# Reading a minibinder's interface, side chain by side chain

The target is an AMP-dependent synthetase/ligase domain-containing protein from an unclassified Clostridium, possibly just one domain of it.

Target sequence: MLDDFMRRVTYGELKQRIIDVGRHLSVRQLVVIEMGNNIESVVFYLGCLFKGTVAILVHENLSEFELSEYIEKFQPEYLFLLI

Starting binder: DEDEDDEEISREKIRAILKLVRAVQDANVKLLQAILKGGSPEEVERAARIAFAAQLRLFEHIPNSEIKRAIMQMLESDPEYFEYFLEVLRWRRQ

This is the structural model for those sequences.
Amino acid sequence: MLDDFMRRVTYGELKQRIIDVGRHLSVRQLVVIEMGNNIESVVFYLGCLFKGTVAILVHENLSEFELSEYIEKFQPEYLFLLI
Amino acid sequence: DEDEDDEEISREKIRAILKLVRAVQDANVKLLQAILKGGSPEEVERAARIAFAAQLRLFEHIPNSEIKRAIMQMLESDPEYFEYFLEVLRWRRQ
Repeated sequence: MLDDFMRRVTYGELKQRIIDVGRHLSVRQLVVIEMGNNIESVVFYLGCLFKGTVAILVHENLSEFELSEYIEKFQPEYLFLLI
Repeated sequence: DEDEDDEEISREKIRAILKLVRAVQDANVKLLQAILKGGSPEEVERAARIAFAAQLRLFEHIPNSEIKRAIMQMLESDPEYFEYFLEVLRWRRQ
């Protein structure tokens, strides 16, 4: 799935998506990202890095319990969760 | 102009990026678990430096030179970013 989708993305297209994501983020915020094998996760993560947001990647296979522990402990400003 | 914006990203490059993203993901999980288990400040800092190094390796493979240059300049010229990384994780829920 991801490979097929990523085969159609140009460098310029990726660049523009990264910039667009960064416009919605702030420096010094903590974002926890549930990282999957899809372009949306990669774009969001790179947008965080571009903006200077503190981005923490976690596995998409975390249990709801594990995720709640991370949220309670770190109190991130944003969550990017896969559906 | 050397960014080759109209060029499609090769399958080999995509795989390389995904491997590096996986390395960042693995390092981050180890860092978070070290904090949750009450790891010593030395253990947490070591895990944070490993995670940060994995991020830097990923930056070197960002496929657009304009974006790559901007990110690299921010991170290399701003030691505050690494301190923010540690501060956010270390002090959020002391």

Every structure here is predicted, and every binding outcome is computed from those structures rather than measured.

## The binder's loops and neighbouring helices

With the starting binder as the reference, what follows from changing Asp6 to Ser, Phe59 to Gln and Tyr81 to Trp? Asp6 grazes target Thr10, Phe59 rests on target Leu49, and Tyr81 meets target Gly52 and hydrogen-bonds to the Thr53 backbone.

Result: Predicted affinity is about level, and the reference stays. The hydrogen bond disappears and packing loosens at positions 59 and 81, suggesting some tolerance there.

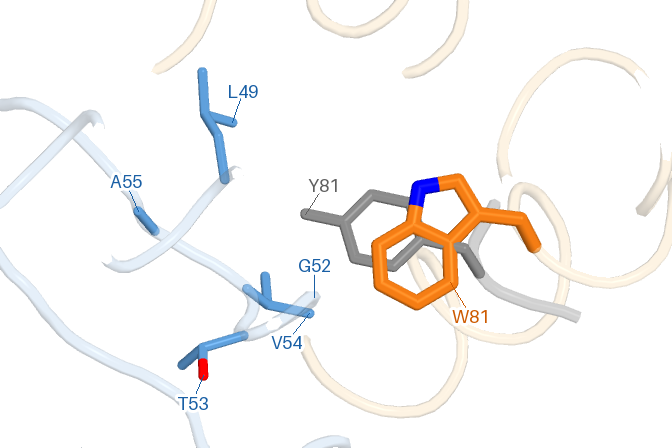
Tyr81 to Trp near target Gly52 and Thr53, with the old side chain gray, the new one orange and target residues blue. In every panel, a dashed line is a polar contact in that particular model; the description keeps to bonds found in a majority of the models.

How about Ile9 to Val, Gln33 to Arg and Glu60 to Asn? Ile9 pairs backbones with target Val9 and also contacts Thr10, Tyr11 and Leu14. Gln33 brushes target Tyr70, and Glu60 has no lasting partner.

Result: Predicted affinity rises, and this mutant becomes the reference. Binder Val9 keeps the backbone pairing, while Arg33 forms a salt bridge with target Glu66. That charge pair may help, though its effect is not isolated.

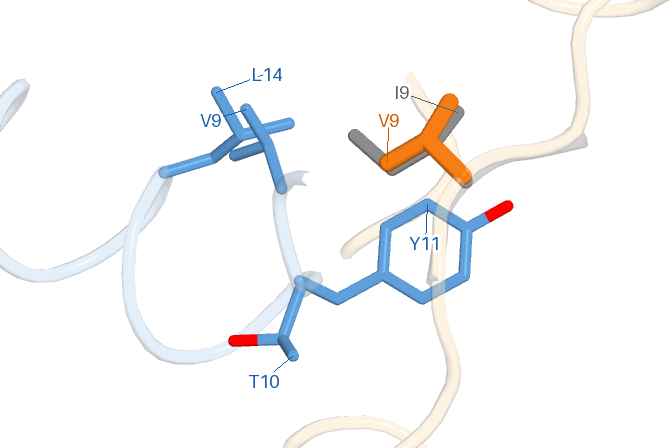
Ile9 to Val beside target Val9, Tyr11 and Leu14.

What if we change Leu32 to Val, Asn64 to Asp and Ser65 to Leu? Leu32 sits against target Ile56, Tyr70 and Phe74, Asn64 touches target Lys15, and Ser65 makes no regular contact.

Result: Computed binding goes down. Val32 keeps the same partners and Leu65 reaches target Tyr11, but Asp64 leaves target Lys15 despite their opposite charges. That loss, or valine's shorter reach, could be responsible.

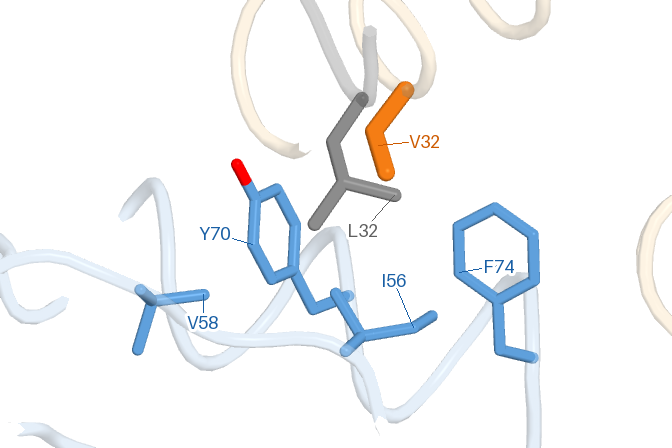
Leu32 to Val among target Ile56, Tyr70 and Phe74.

Where do Val9 to Tyr, Glu66 to Tyr, Met74 to Tyr and Phe85 to Met lead? On the target, binder Val9 contacts Val9 and Tyr11, binder Glu66 pairs with Lys15, Met74 meets Leu49 and Gly52, and Phe85 covers Val54 and Ile56.

Result: Predicted affinity falls sharply, and the binder cannot be placed reliably. Bulky tyrosines may crowd the interface, and Tyr66 lacks the charge for a salt bridge.

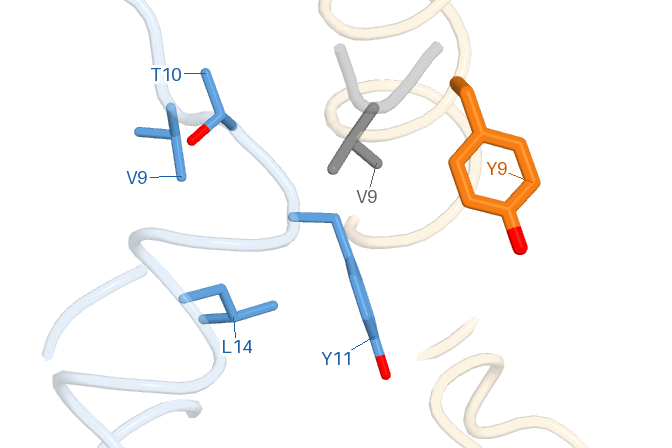
Binder Val9 to Tyr beside target Val9, Tyr11 and Leu14.

## Helix 1 and helix 4

What do you expect from Gln25 to Leu, Tyr81 to Val and Tyr84 to Trp? All three original residues hydrogen-bond to the target's backbone: Gln25 at Met35 and Val58, Tyr81 at Thr53, and Tyr84 at Arg28.

Result: The mutant comes out far behind in the prediction, with an uncertain binding position. Leucine and valine side chains cannot hydrogen-bond, so target backbone groups may be left without partners.

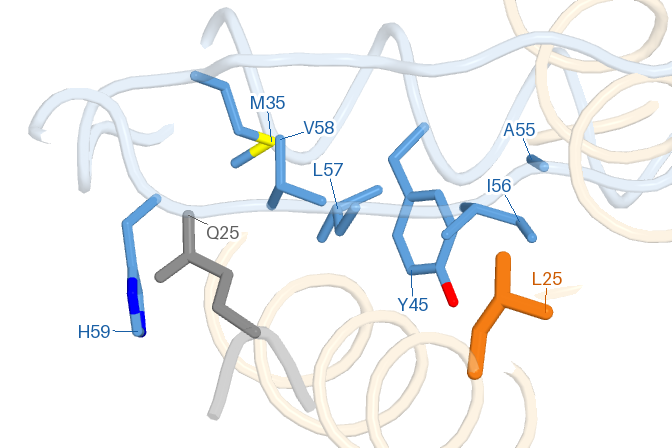
Gln25 to Leu, laid onto the reference pose, near target Met35, Leu57 and Val58.

How does the binder respond to Glu7 to Tyr, Leu18 to Thr and Arg92 to Asn? Glu7 pairs backbones with target Tyr11, Leu18 lies against target Asn37 and Asn38, and Arg92 currently has no consistent partner.

Result: Computed binding goes down steeply, and no dependable arrangement emerges. Threonine is shorter than leucine and less suited to helices, which is one possible cause.

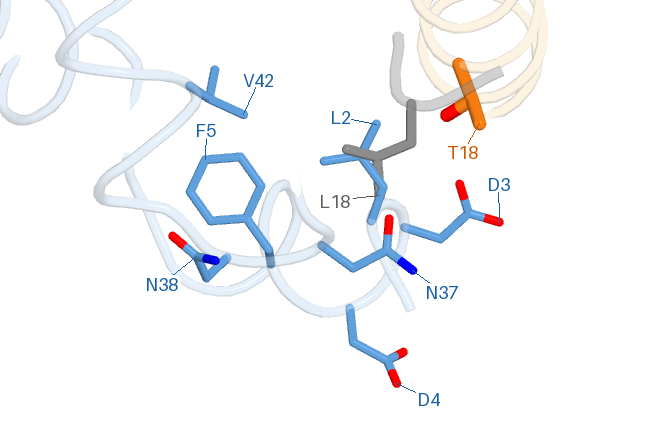
Leu18 to Thr near target Asn37, Asn38 and Val42.

What about Glu8 to Gln, Leu32 to Gln and Leu36 to Ala? Glu8 forms a salt bridge with target Arg8, Leu32 covers target Ile56, Tyr70 and Phe74, and Leu36 touches target Glu69 and Tyr70.

Result: This mutant is much less likely to bind, by the model, and its placement is unresolved. Removing a charge and hydrophobic surface together probably costs too much.

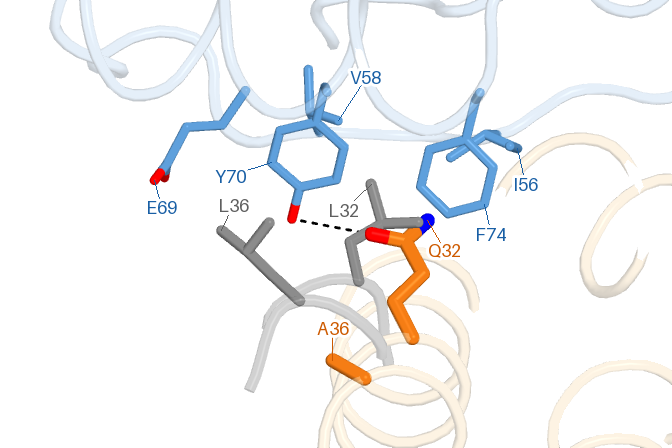
Leu32 to Gln and Leu36 to Ala near target Ile56, Tyr70 and Phe74.

And Leu18 to Asn, Leu32 to Arg, Arg33 to Lys and Arg93 to Tyr? The leucines have the partners just described, Arg33 pairs with target Glu66, and Arg93 skims target Lys73.

Result: Predicted affinity decreases greatly, leaving no trustworthy contacts to read. Lysine preserves the charge at 33, so suspicion falls more on the lost leucines, especially where arginine would face a hydrophobic patch.

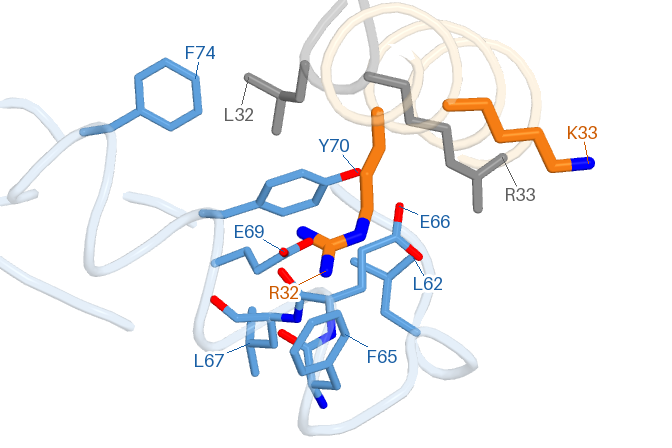
Leu32 to Arg and Arg33 to Lys, laid onto the reference pose, near target Glu66, Tyr70 and Phe74.

What happens with Arg11 to Pro, Leu32 to Val, Ile35 to Val and Tyr84 to Gly? Arg11 has no stable partner, Leu32 and Ile35 share target Phe74, and Tyr84 contacts target Arg28 and Val54.

Result: Computed binding is essentially unchanged, and the reference stands. Val32 meets target Leu62 and Tyr70, Val35 keeps target Phe74, and Gly84 hardly reaches target Arg28. New contacts, including binder Val24 against target Tyr45, may offset the losses.

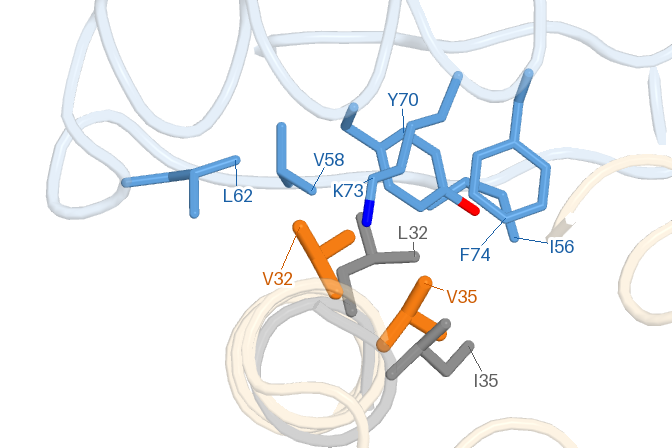
Leu32 to Val and Ile35 to Val near target Leu62, Tyr70 and Phe74.

## Charged positions on the binder

What is the effect of Asp5 to Trp, Asp6 to Gly and Glu66 to Lys? Asp5 hydrogen-bonds through its backbone to target Thr10 and Gly12, Asp6 grazes that threonine, and Glu66 pairs with target Lys15.

Result: Predicted affinity falls. Trp5 settles on target Tyr11 and Leu14, but the hydrogen bonds, the salt bridge and binder Val9's backbone pairing all vanish. The added packing apparently cannot replace them.

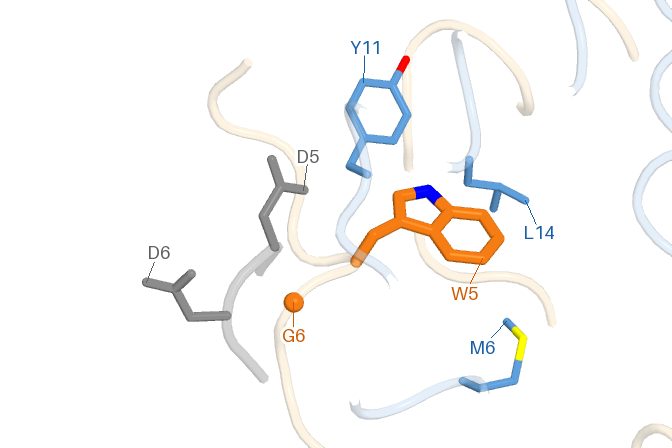
Asp5 to Trp and Asp6 to Gly near target Met6, Tyr11 and Leu14, with the old binder laid onto the new pose.

How would you judge Arg11 to Glu, Asp26 to Arg and Ile62 to Leu? Arg11 lacks a regular contact, Asp26 hydrogen-bonds to target His59, and Ile62 rests on target Leu46.

Result: The mutant comes out behind in the prediction. Reversing the charge beside target His59 may matter, but the complex is too uncertain to explain the outcome.

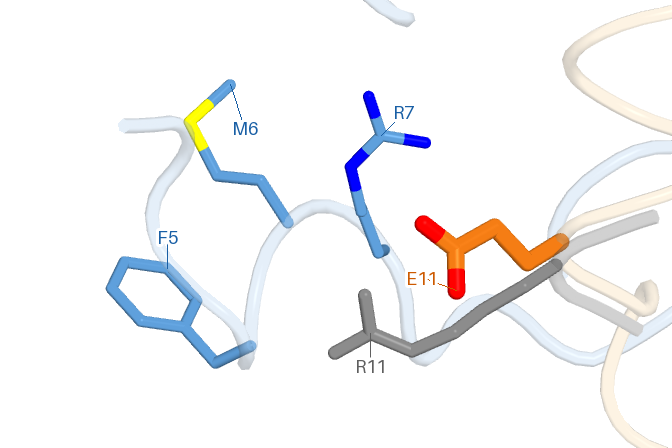
Arg11 to Glu near target Phe5, Met6 and Arg7.

## The target's strands and their surroundings

What comes of Asn28 to Phe, Val29 to Asn and Ile71 to Leu? Asn28 touches target Ile56 and Leu57, hydrogen-bonding to the latter's backbone. Val29 meets target Val58, His59 and Leu62, and Ile71 meets target Leu46, Leu49 and Phe50.

Result: Predicted affinity increases, and all three replacements enter the reference. Phe28 lies on target Ile56 and Leu57, Asn29 hydrogen-bonds to target Tyr70, and Leu71 keeps target Leu49 and Phe50. A ring plausibly suits the hydrophobic strand, and an amide the tyrosine hydroxyl, but their contributions cannot be separated.

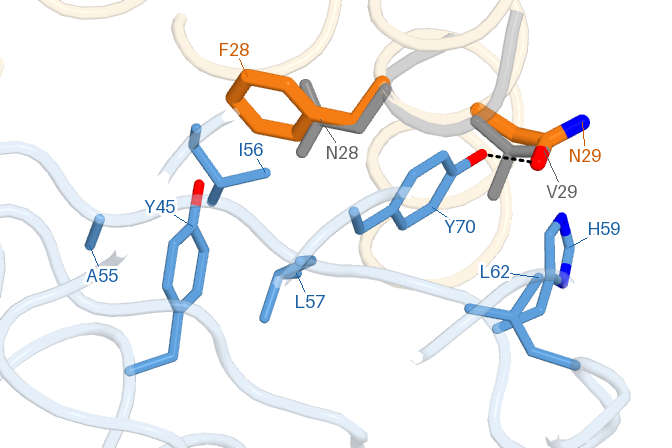
Val29 to Asn and Asn28 to Phe near target Ile56, Leu57 and Tyr70.

What if we combine Arg11 to Glu, Gln25 to Leu, Phe28 to Asn and Leu32 to Val? Arg11 has no fixed partner, Gln25 bonds to the backbone of target Met35 and Val58, and Phe28 and Leu32 share target Ile56.

Result: Computed binding goes down. Glu11 finds target Met6 and Asn28 regains its backbone bond, but positions 28 and 32 both leave target Ile56. Leu25 fits without glutamine's hydrogen bonds. Either loss could contribute.

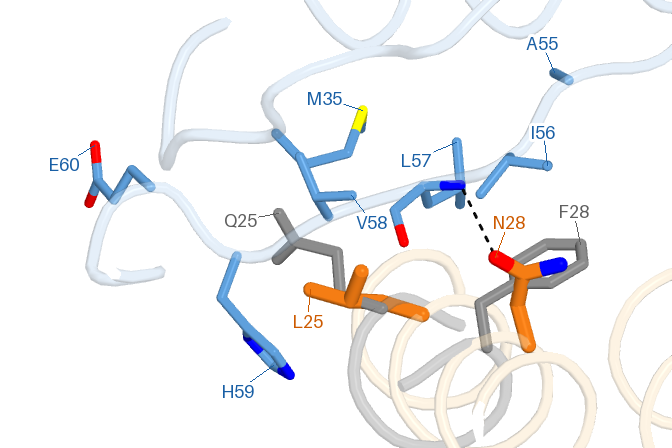
Gln25 to Leu and Phe28 to Asn near target Met35, Leu57 and Val58.

How do Glu7 to Ile, Leu18 to Ile and Leu32 to Val fare? Glu7 lies along target Tyr11, Leu18 against target Asn37 and Asn38, and Leu32 across target Ile56, Tyr70 and Phe74.

Result: By the model, this mutant is less likely to bind. Ile7 preserves its contacts, but Ile18 keeps only target Asn37 and Val32 only target Tyr70. Leucine's shape may fit these helical sites better.

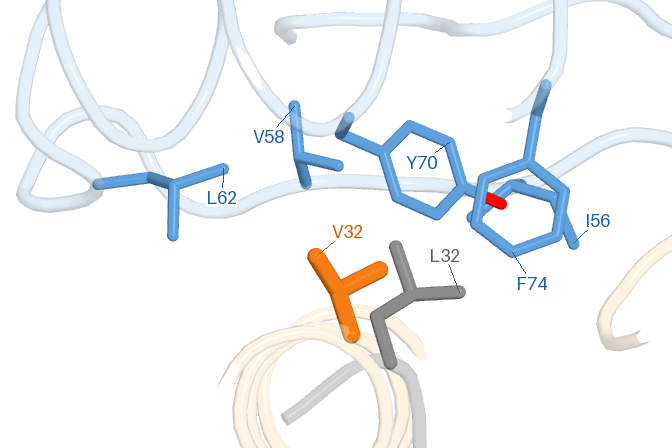
Leu32 to Val facing target Ile56, Tyr70 and Phe74.

What follows from Glu8 to Asn, Ile62 to Phe and Phe85 to Leu? The original residues touch target Arg8, Leu46 and Val54, respectively.

Result: Predicted affinity decreases. Phe62 retains its partner, but Asn8 leaves target Arg8 and Leu85 scarcely reaches target Val54. The smaller side chains may fall short, and binder Ile17 and Leu18 also lose contacts.

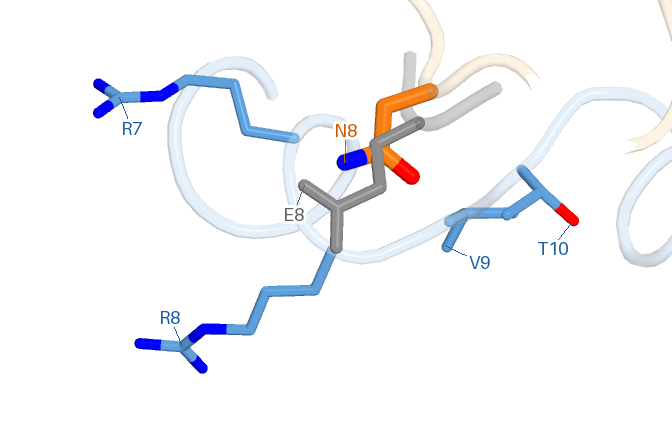
Glu8 to Asn beside target Arg8, Val9 and Thr10.

## Around the target's Tyr11 helix

Where do Glu7 to Ile, Val21 to Ala, Asn64 to Leu and Arg93 to Met take us? Glu7 contacts target Tyr11, Val21 target Met35 and Val42, and Asn64 target Lys15. Arg93 has no persistent contact.

Result: This mutant comes out ahead in the prediction and becomes the reference. Leu64 spreads across target Tyr11, Leu14 and Lys15, Ile7 keeps the backbone pairing, and Ala21 and Met93 make only glancing contact. Hydrophobic coverage by Leu64 is a plausible explanation, though it is not tested alone.

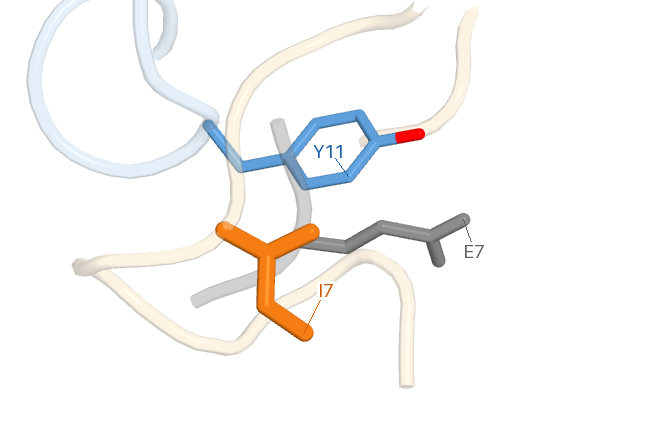
Glu7 to Ile beside target Tyr11.

What would you guess for Ile17 to Leu, Leu32 to Val and Ile67 to Leu? Ile17 skims target Ile39 and Val42, Leu32 occupies its usual patch, and Ile67 spans target Ile18 and Phe50.

Result: Predicted affinity falls a long way. Leu17 has no steady partner, Val32 retains only target Tyr70, and Leu67 loses target Phe50. Several conservative replacements seem to add up to a poor fit.

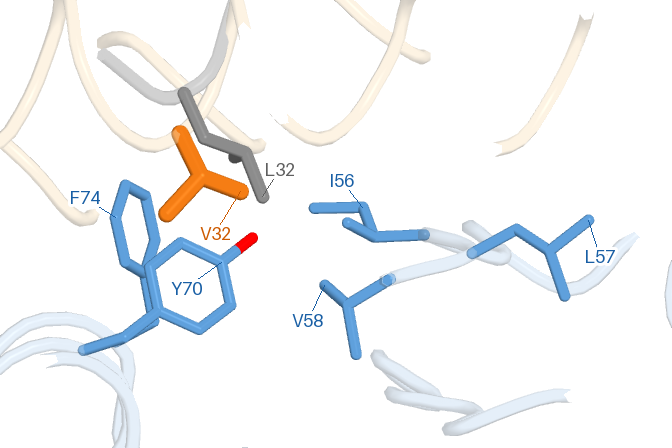
Leu32 to Val near target Ile56, Tyr70 and Phe74.

How about Glu2 to Val, Arg22 to Ile, Phe59 to Tyr and Leu64 to Met? Glu2 touches target Tyr11, Arg22 forms a salt bridge with target Glu60, Phe59 covers target Leu46 and Leu49, and Leu64 lies on the Tyr11 helix.

Result: Computed binding goes down. Met64 adds target Ile18, but Val2 loses its contact, Ile22 the salt bridge, and Tyr59 its hold on target Leu46. These losses may outweigh the extra reach.

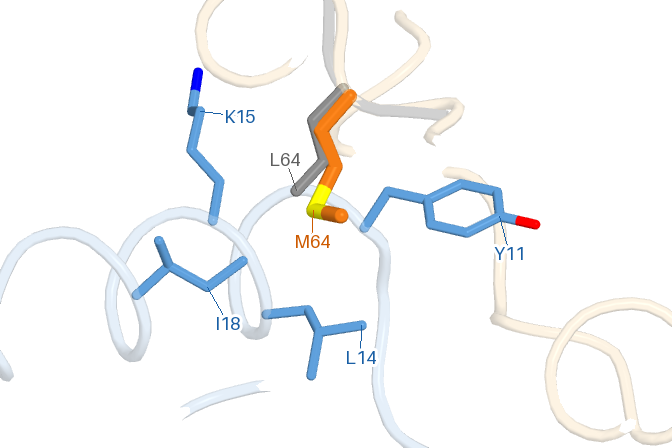
Leu64 to Met against target Tyr11, Leu14, Lys15 and Ile18.

What happens with Phe28 to Tyr, Arg33 to Leu and Leu64 to Phe? Phe28 rests on target Ile56 and Leu57, Arg33 now only brushes target Tyr70, and Leu64 covers target Tyr11, Leu14 and Lys15.

Result: The mutant is far less likely to bind, by the model. Tyr28 adds a hydrogen bond to the target's Ala55 backbone, Phe64 adds target Ile18, and Leu33 finds no partner. These contacts do not explain so large a drop.

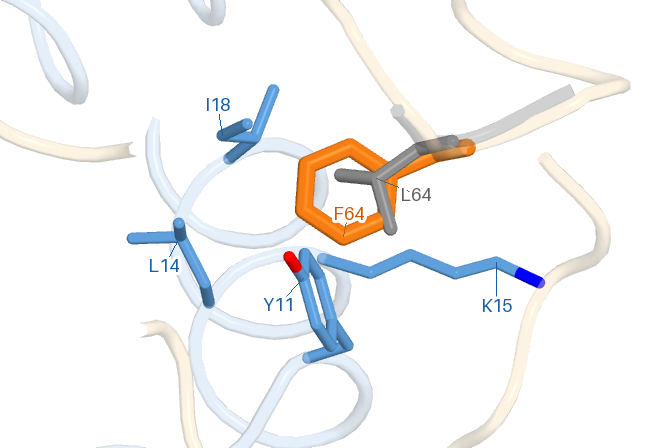
Leu64 to Phe against target Tyr11, Leu14, Lys15 and Ile18.

## The whole interface

The best design carries Ile7, Val9, Ala21, Phe28, Asn29, Arg33, Asn60, Leu64, Leu71 and Met93. It comes out far ahead of the start in the prediction, with a confidently modelled interface.

Final binder: DEDEDDIEVSREKIRAILKLARAVQDAFNKLLRAILKGGSPEEVERAARIAFAAQLRLFNHIPLSEIKRALMQMLESDPEYFEYFLEVLRWRMQ

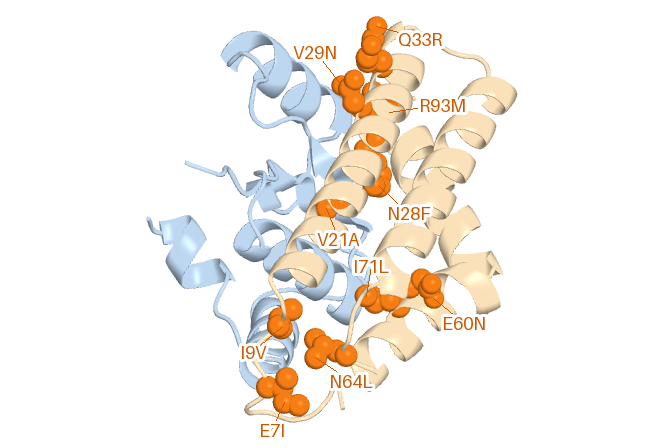
The final complex, with the target pale blue, the binder pale orange and side chains that differ from the start as orange spheres.

Along helix 1, the predictions favor glutamine at 25, hydrogen-bonding to the backbone of target Met35 and Val58, phenylalanine at 28 over target Ile56 and Leu57, and leucines at 18 and 32. Leu32 spans target Ile56, Tyr70 and Phe74. Mutants with valine there at best hold level, and those with glutamine or arginine come out far behind.

Around the target's Tyr11 helix, they favor backbone hydrogen bonds from binder positions 5, 7 and 9, medium-sized hydrophobic residues such as Leu64 and Ile67, and glutamates at 8 and 66 facing target Arg8 and Lys15. Binder Phe59 and Leu71 cover target Leu49, while Phe85 reaches target Val54.

The predictions disfavor shortening the central hydrophobic residues, introducing several bulky rings together, and trading hydrogen bonds or salt bridges for extra packing. Because every mutant combines replacements, each preference remains an inference.